The target is a DUF3788 family protein from Bacteroidales.

Target sequence: MNALILKDKEVFPTDEVLENALKSSYPAFNKLRDELTATDVRIEWNYYNDGKAWMGKMLFKKKNLGWLQIYDGYCTTSCFFMERHLEAIGGLDITESIKTNFYQQKPSGKLTPMTVNIHTAEDIDDTLKMLDFKKKLK

Starting nanobody, numbered sequentially along the chain: QVQLVESGGGLVQAGGSLRLSCAASGFTFSNSRNAWFRRAPGKEREFVAAIVGKKRYTFYTDSVKGRFTISRDHAKNTVSLQMNSLRPEDTAVYYCATKDSEDGDEYWGQGTRVTVSA

Co-folded model of the target and the binder:
């Protein structure tokens, strides 16, 4: 079980910091970052006190699409969805295990996270489909 | 008040089949996510299967794919789990769970025991 790795509030996640953390998955992260830029999604890095780690907020215009999280050797992208959107998620053309993991979570509160693990460039398509779906939601 | 009641559990030999049923009152399954979870002796509750929304999307944990089928009968307001090719590791108490898509409330049944003997 891995933990968030960018724990030092005084060390901003520069390219060097991210490359050192992500190691062999850094090329996949760079490709993800390029694809985000190509679809007008920017990353806003913030330090979050409750998790004591840096996380990247993924923004489309003023809309928060979700979070990018950095682990030792990989990253994740997560979007949060309300119960009324759960049926539409079932129809997304993404890897089935992502949807299974989403639906197996015990719902608590009003939002449920969908998470895509990014180890290689092959994982990025699922993130792009998830983000495109999130962009189109009210 | 919403009430969920599971039935259909019992003792069965490995390779056999059981069909579990979950009946609801005060609640209509067709507007919700419906799921089966199970708790084996000494273990935490784990996800088994879900059927989602009016389009009936279905999802299964890997260990039951191809053996278990979740379904929903709108006319009877029931959710069922057809369990084929049962194995001893399927031994557990099986729980029906649902969440209303309109108000988001979560409901659980009391469980039905399934014992699979070698």
């Amino acid at each position: 079980m891995n933990a968030l790795i960018l724990k030092d509030k005084e060390v901003f996640p520069t390219d060097e910091v991210l490359e050192n953390a992500l190691k062999s998955s850094y090329p996949a992260f760079n490709k993800l970052r390029d694809e985000l830029t190509a679809t007008d999604v920017r990353i806003e890095w913030n330090y979050y006190n409750d998790g004591k780690a840096w996380m990247g907020k993924m923004l489309f215009k003023k809309k928060n699409l979700g979070w990018l999280q950095i682990y030792d050797g990989y990253c994740t992208t997560s979007c949060f969805f309300m119960e009324r959107h759960l049926e539409a998620i079932g129809g997304l053309d993404i890897t089935e295990s992502i949807k299974t993991n989403f639906y197996q979570q015990k719902p608590s509160g009003k939002l449920t996270p969908m998470t895509v693990n990014i180890h290689t460039a092959e994982d990025i398509d699922d993130t792009l489909k998830m983000l495109d779906f999130k962009k189109k939601l009210k | 008040q919403v009430q969920l009641v599971e039935s259909g559990g019992g003792l069965v030999q490995a390779g056999g089949s059981l069909r579990l049923s979950c009946a609801a009152s005060g609640f209509t399954f067709s507007n919700s996510r419906n799921a089966w979870f199970r708790r084996a002796p000494g273990k935490e509750r784990e996800f088994v299967a879900a059927i989602v929304g009016k389009k009936r999307y279905t999802f299964y944990t890997d260990s039951v794919k191809g053996r278990f089928t979740i379904s929903r009968d709108h006319a009877k307001n029931t959710v069922s789990l057809q369990m084929n090719s049962l194995r001893p590791e399927d031994t557990a108490v099986y729980y029906c769970a649902t969440k209303d898509s309109e108000d988001g409330d979560e409901y659980w049944g009391q469980g039905t025991r399934v014992t699979v003997s070698a």

All structures and outcomes described here are computational predictions of the interface, not measurements.

The first candidate combines R33L in CDR1 with V52M in CDR2 and is predicted to bind far more weakly than the starting design, which remains the running best. Before the edits, binder R33 hydrogen-bonds to the backbone of target Y103 and Q105, and both R33 and V52 rest against Y103. The edited nanobody cannot be placed reliably on the target. Leucine cannot supply arginine's side-chain hydrogen bonds, and the longer methionine may crowd Y103, but the two effects cannot be separated.

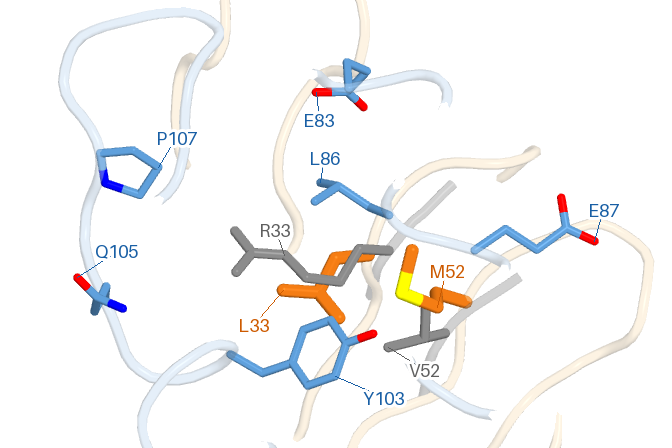
Binder edits R33L and V52M, with old side chains in gray, new ones in orange and target residues, including E87, Y103 and Q105, in blue. In every panel, a dashed line is a polar contact in that particular model; the discussion ignores those that don't recur across predictions.

With F59P in CDR2 and E106D in CDR3, computed binding goes down sharply. Binder F59 originally lies against target K99, T100 and Y103, while binder E106 touches target P107. No dependable pose emerges for the variant. Proline removes a broad aromatic surface and may distort the strand, and aspartate shortens the reach toward P107, so either edit could be responsible.

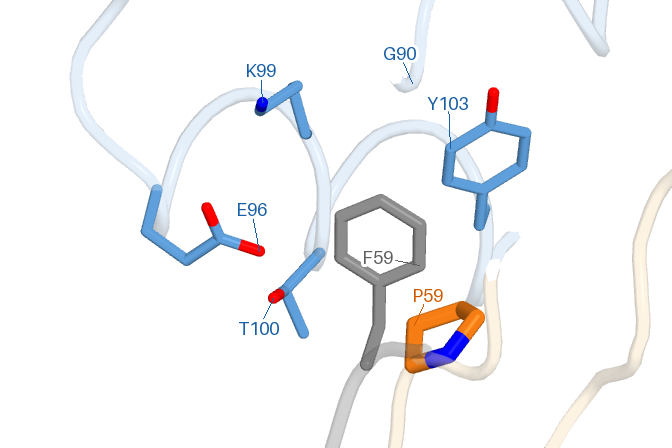
Binder edit F59P, shown with target E96, K99, T100 and Y103.

The candidate carrying N31S in CDR1 and K99R in CDR3 is predicted to bind more tightly and becomes the running best. Binder position 31 has no persistent target contact before or after. At binder position 99, arginine keeps lysine's contacts with target E83 and P107 but trades the salt bridge to E83 for a hydrogen bond to the Q105 backbone. Elsewhere, binder F59 gains contact with target E96, R33 loses its bond to Q105, and E106 loses its close contact with P107. Arginine's longer reach and additional hydrogen-bond donors plausibly explain the gain, although N31S may also contribute. Both edits are carried forward.

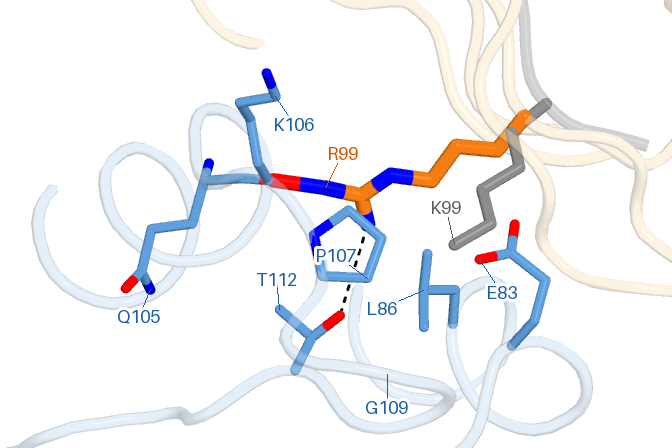
Binder edit K99R, shown with target E83, Q105, K106 and P107.

Adding K54I and Y57N, both in CDR2, is predicted to diminish binding greatly. In the running best, the backbone of binder K54 hydrogen-bonds to target E87, and Y57 lies over target G90 and G91. These glycines leave a flat patch of helix that an aromatic ring can probably cover better than asparagine. Isoleucine also removes a positive charge near E87, but the new arrangement is too uncertain to show which contacts suffer.

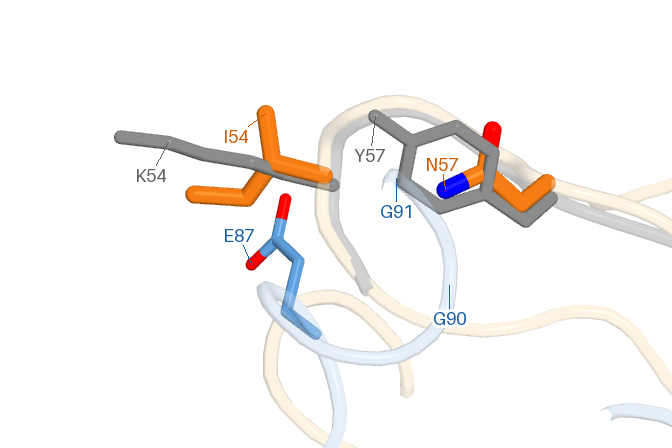
Binder edits K54I and Y57N, shown with target E87, G90 and G91.

R33P, in CDR1, gives a large decrease in predicted affinity. Proline still touches target Y103 but loses arginine's hydrogen bond to that residue's backbone, and a new contact between binder E106 and target K106 does not compensate. This suggests that position 33 needs a hydrogen-bond donor as well as surface contact, although proline may also strain the loop.

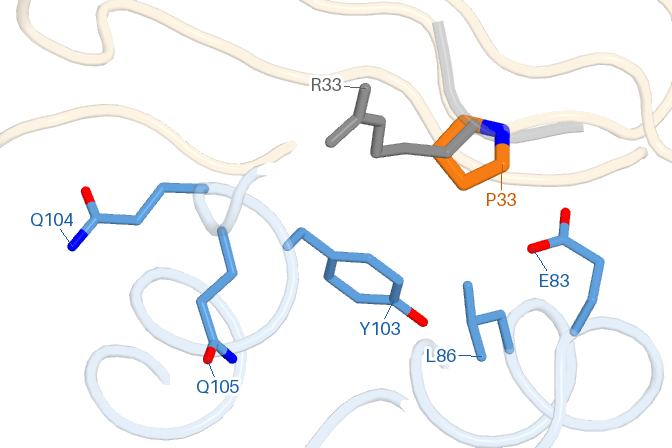
Binder edit R33P, shown with target Y103, Q104 and Q105.

The G53N candidate is predicted to bind much worse than the running best. Binder G53, in CDR2, only grazes target E87, and with asparagine there the model finds no convincing placement. Glycine may matter because it fits a tight space or permits a backbone turn that other residues adopt less readily.

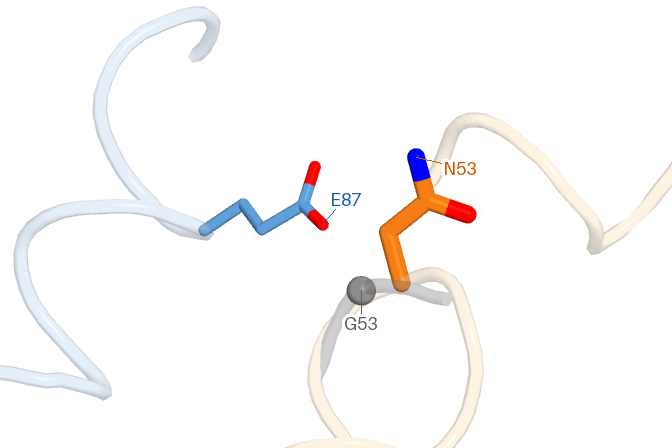
Binder edit G53N, shown with target E87.

Pairing G53H in CDR2 with S101Y in CDR3 sends computed binding far down. The original residues make only marginal contact, G53 with target E87 and S101 with target E83, and the variant has no well-defined pose. Both edits put rings where small residues stood, so crowding is plausible. The G53N result makes position 53 a suspect, but the effect of S101Y alone is unknown.

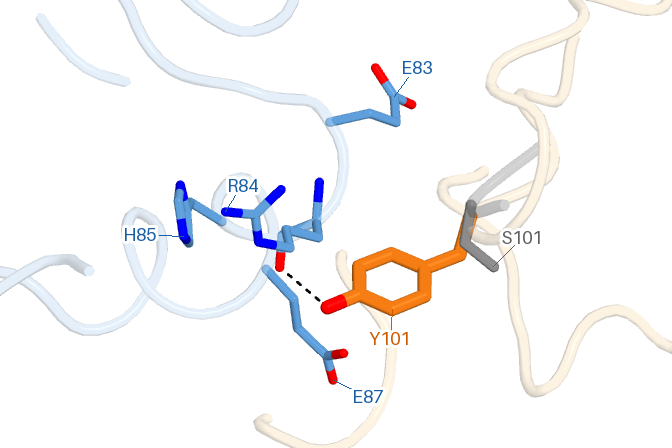
Binder edit S101Y, shown with target E83, R84, H85 and E87.

With Y57T alone, the nanobody is predicted to bind far more weakly. The CDR2 tyrosine covers target G90 and G91, whereas the threonine variant cannot be positioned with confidence. A short, branched side chain probably cannot span this glycine patch, where the target has no side chains of its own to fill the gap.

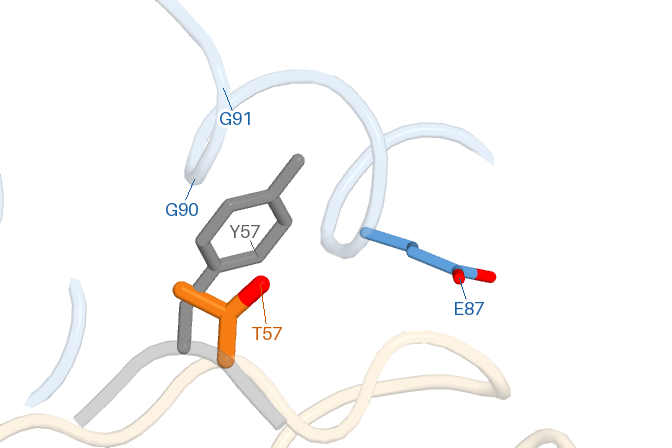
Binder edit Y57T, shown with target E87, G90 and G91.

The CDR3 edit E106I is predicted to diminish binding severely. Binder E106 only brushes target K106 and P107 in the running best, yet its replacement leaves the complex without a reliable pose. Such light contacts do not explain a loss this large. The glutamate may offer a favorable charge near the target lysine or help maintain the shape of CDR3.

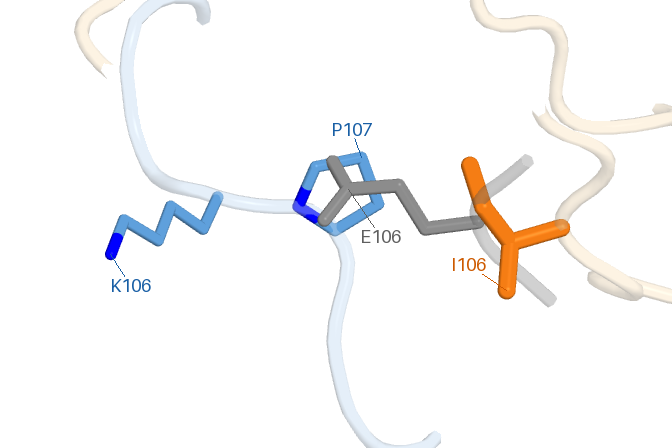
Binder edit E106I, shown with target K106 and P107.

For K55S, in CDR2, predicted affinity decreases. Lysine makes little contact with target E87 in the running best, whereas serine sits against it and hydrogen-bonds to it through both backbone and side chain. However, binder R99 loses its bond to the target Q105 backbone. That loss, or the removal of a positive charge near E87, may outweigh the added local contacts.

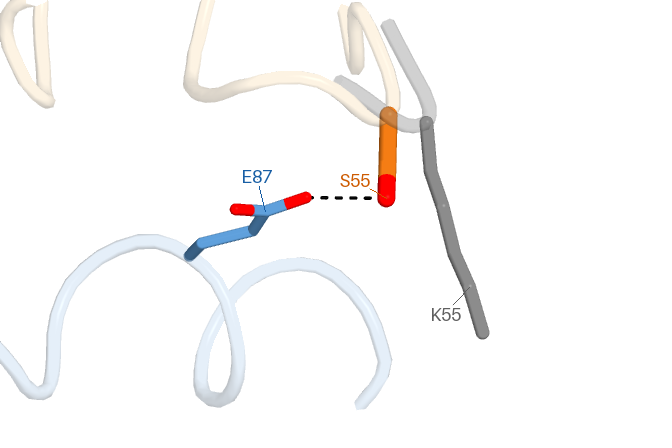
Binder edit K55S, shown with target E87.

A candidate with N34I in CDR1 is predicted to bind much worse. Neither asparagine nor isoleucine engages the target consistently, but contacts shift elsewhere. Binder R33 regains its bond to the target Q105 backbone, F37 meets target K106, and V52 meets target E87. Meanwhile, binder F59 leaves target E96 and R99 loses its bond to Q105. The effect appears indirect, perhaps because N34 helps position the residues that form the interface.

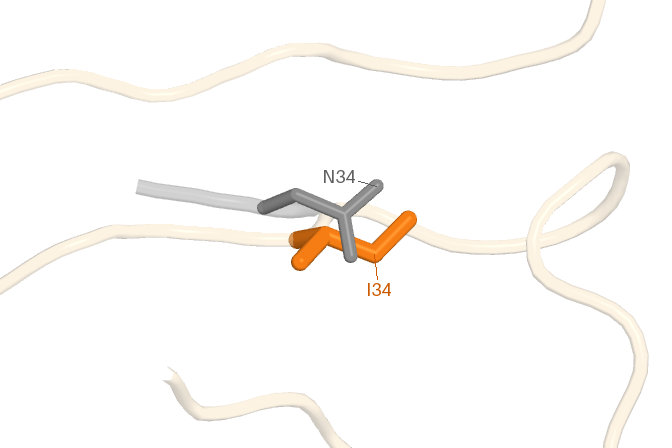
Binder edit N34I, with no target residue close enough to be drawn.

Computed binding goes down with G53A. Glycine's faint contact with target E87 disappears, although binder V52 now reaches E87 and binder E106 settles against target P107. The penalty is smaller than for the candidates with asparagine or histidine here, consistent with a CDR2 position that disfavors even a methyl group and tolerates larger side chains still less.

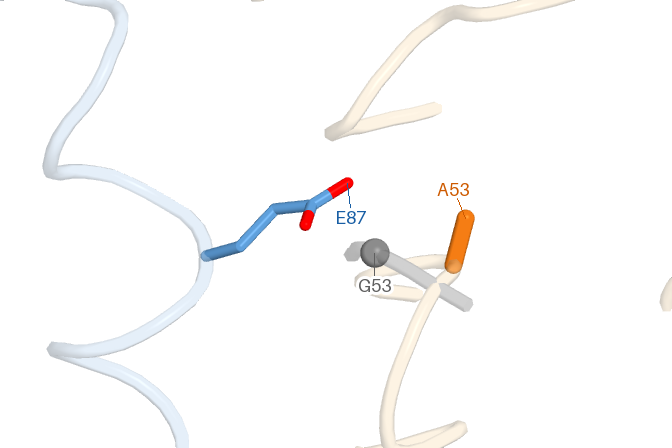
Binder edit G53A, shown with target E87.

R99H, in CDR3, brings a steep decrease in predicted affinity. Histidine stays against target E83 and P107 and forms a hydrogen bond to E83, but arginine's bond to the Q105 backbone is lost. Binder R33 bonds to that backbone instead, without rescuing the candidate. Histidine is shorter and mostly uncharged, so the result suggests that this site beside an acidic residue favors a long, positive side chain.

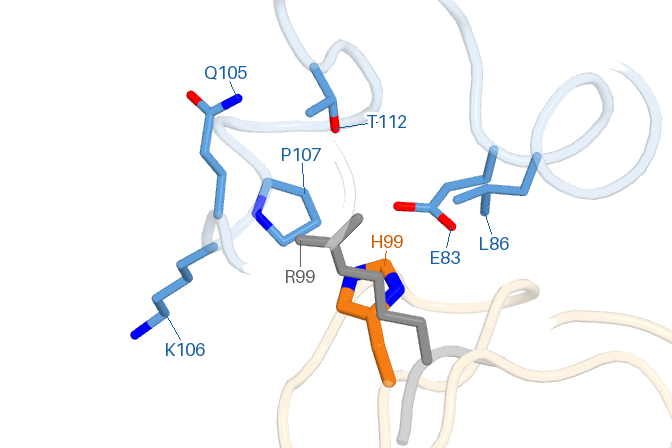
Binder edit R99H, shown with target E83, Q105, K106 and P107.

The Y57I candidate is predicted to bind far more weakly. Tyrosine's contact with target G90 and G91 gives way to a complex whose geometry is uncertain. Since nonpolar isoleucine fares poorly here, as polar threonine does, hydrophobic character alone seems insufficient. The length and flat face of tyrosine are the likelier requirements.

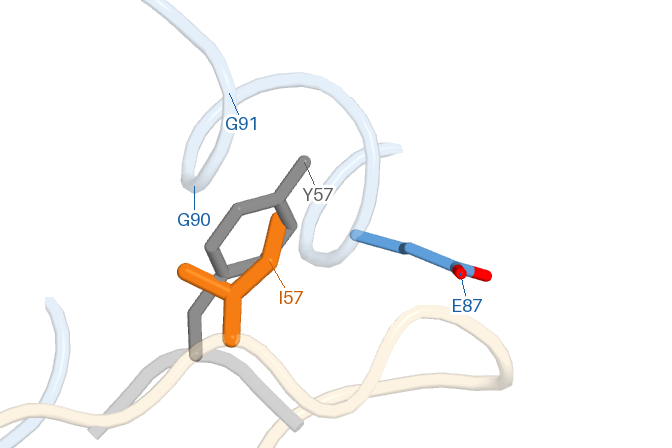
Binder edit Y57I, shown with target E87, G90 and G91.

D105I, in CDR3, is predicted to boost binding, and this candidate becomes the running best. Neither aspartate nor isoleucine at binder position 105 holds a lasting contact with the target, so the contacts do not explain the gain. Removing a negative charge or altering the loop's preferred shape could help indirectly.

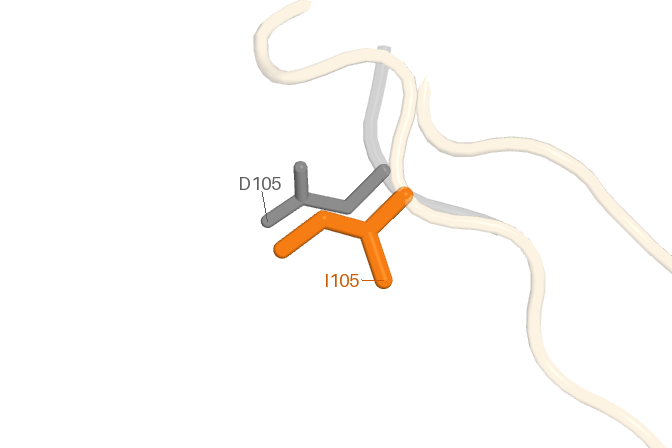
Binder edit D105I, with no target residue close enough to be drawn.

The best design overall carries N31S, K99R and D105I. It is predicted to bind much more tightly than the starting nanobody, with moderate confidence in the modelled interface.

Final sequence: QVQLVESGGGLVQAGGSLRLSCAASGFTFSSSRNAWFRRAPGKEREFVAAIVGKKRYTFYTDSVKGRFTISRDHAKNTVSLQMNSLRPEDTAVYYCATRDSEDGIEYWGQGTRVTVSA

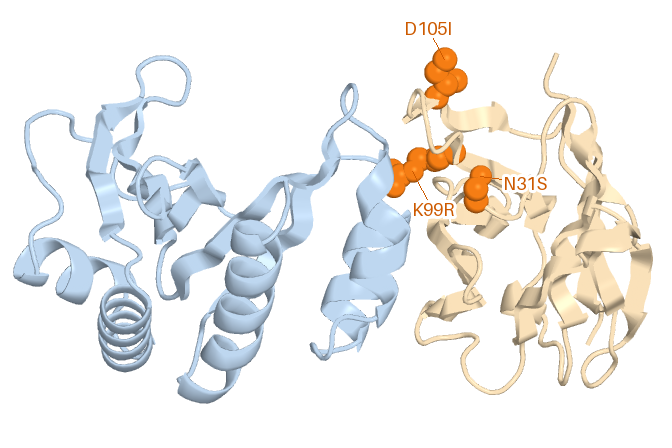
The whole final complex, with the target in pale blue, the binder in pale orange and the side chains changed by N31S, K99R and D105I as orange spheres.

For this target, the predictions favor aromatic side chains against its helices and long hydrogen-bond donors toward its exposed backbone. In the final model, binder Y57 covers target E87, G90 and G91, and F59 lies against target K99, T100 and Y103. Binder V52 also meets Y103, while framework F47 contacts target T100 and Q104. Arginine is the preferred residue among those tried at binder positions 33 and 99: R33 bonds to the target Y103 backbone, and R99 bonds to the Q105 backbone, touches P107 and, in this model, forms a salt bridge with E83. The backbones of binder K54 and K55 hold target E87.

Around these contacts, the predictions favor keeping binder N34, G53, K55 and E106, and placing isoleucine rather than aspartate at position 105. They disfavor smaller, nonaromatic residues at 57, added bulk at 53, proline at 33 and histidine at 99. They also argue against treating a residue with little target contact as free to change, or assuming that added contacts will raise computed binding.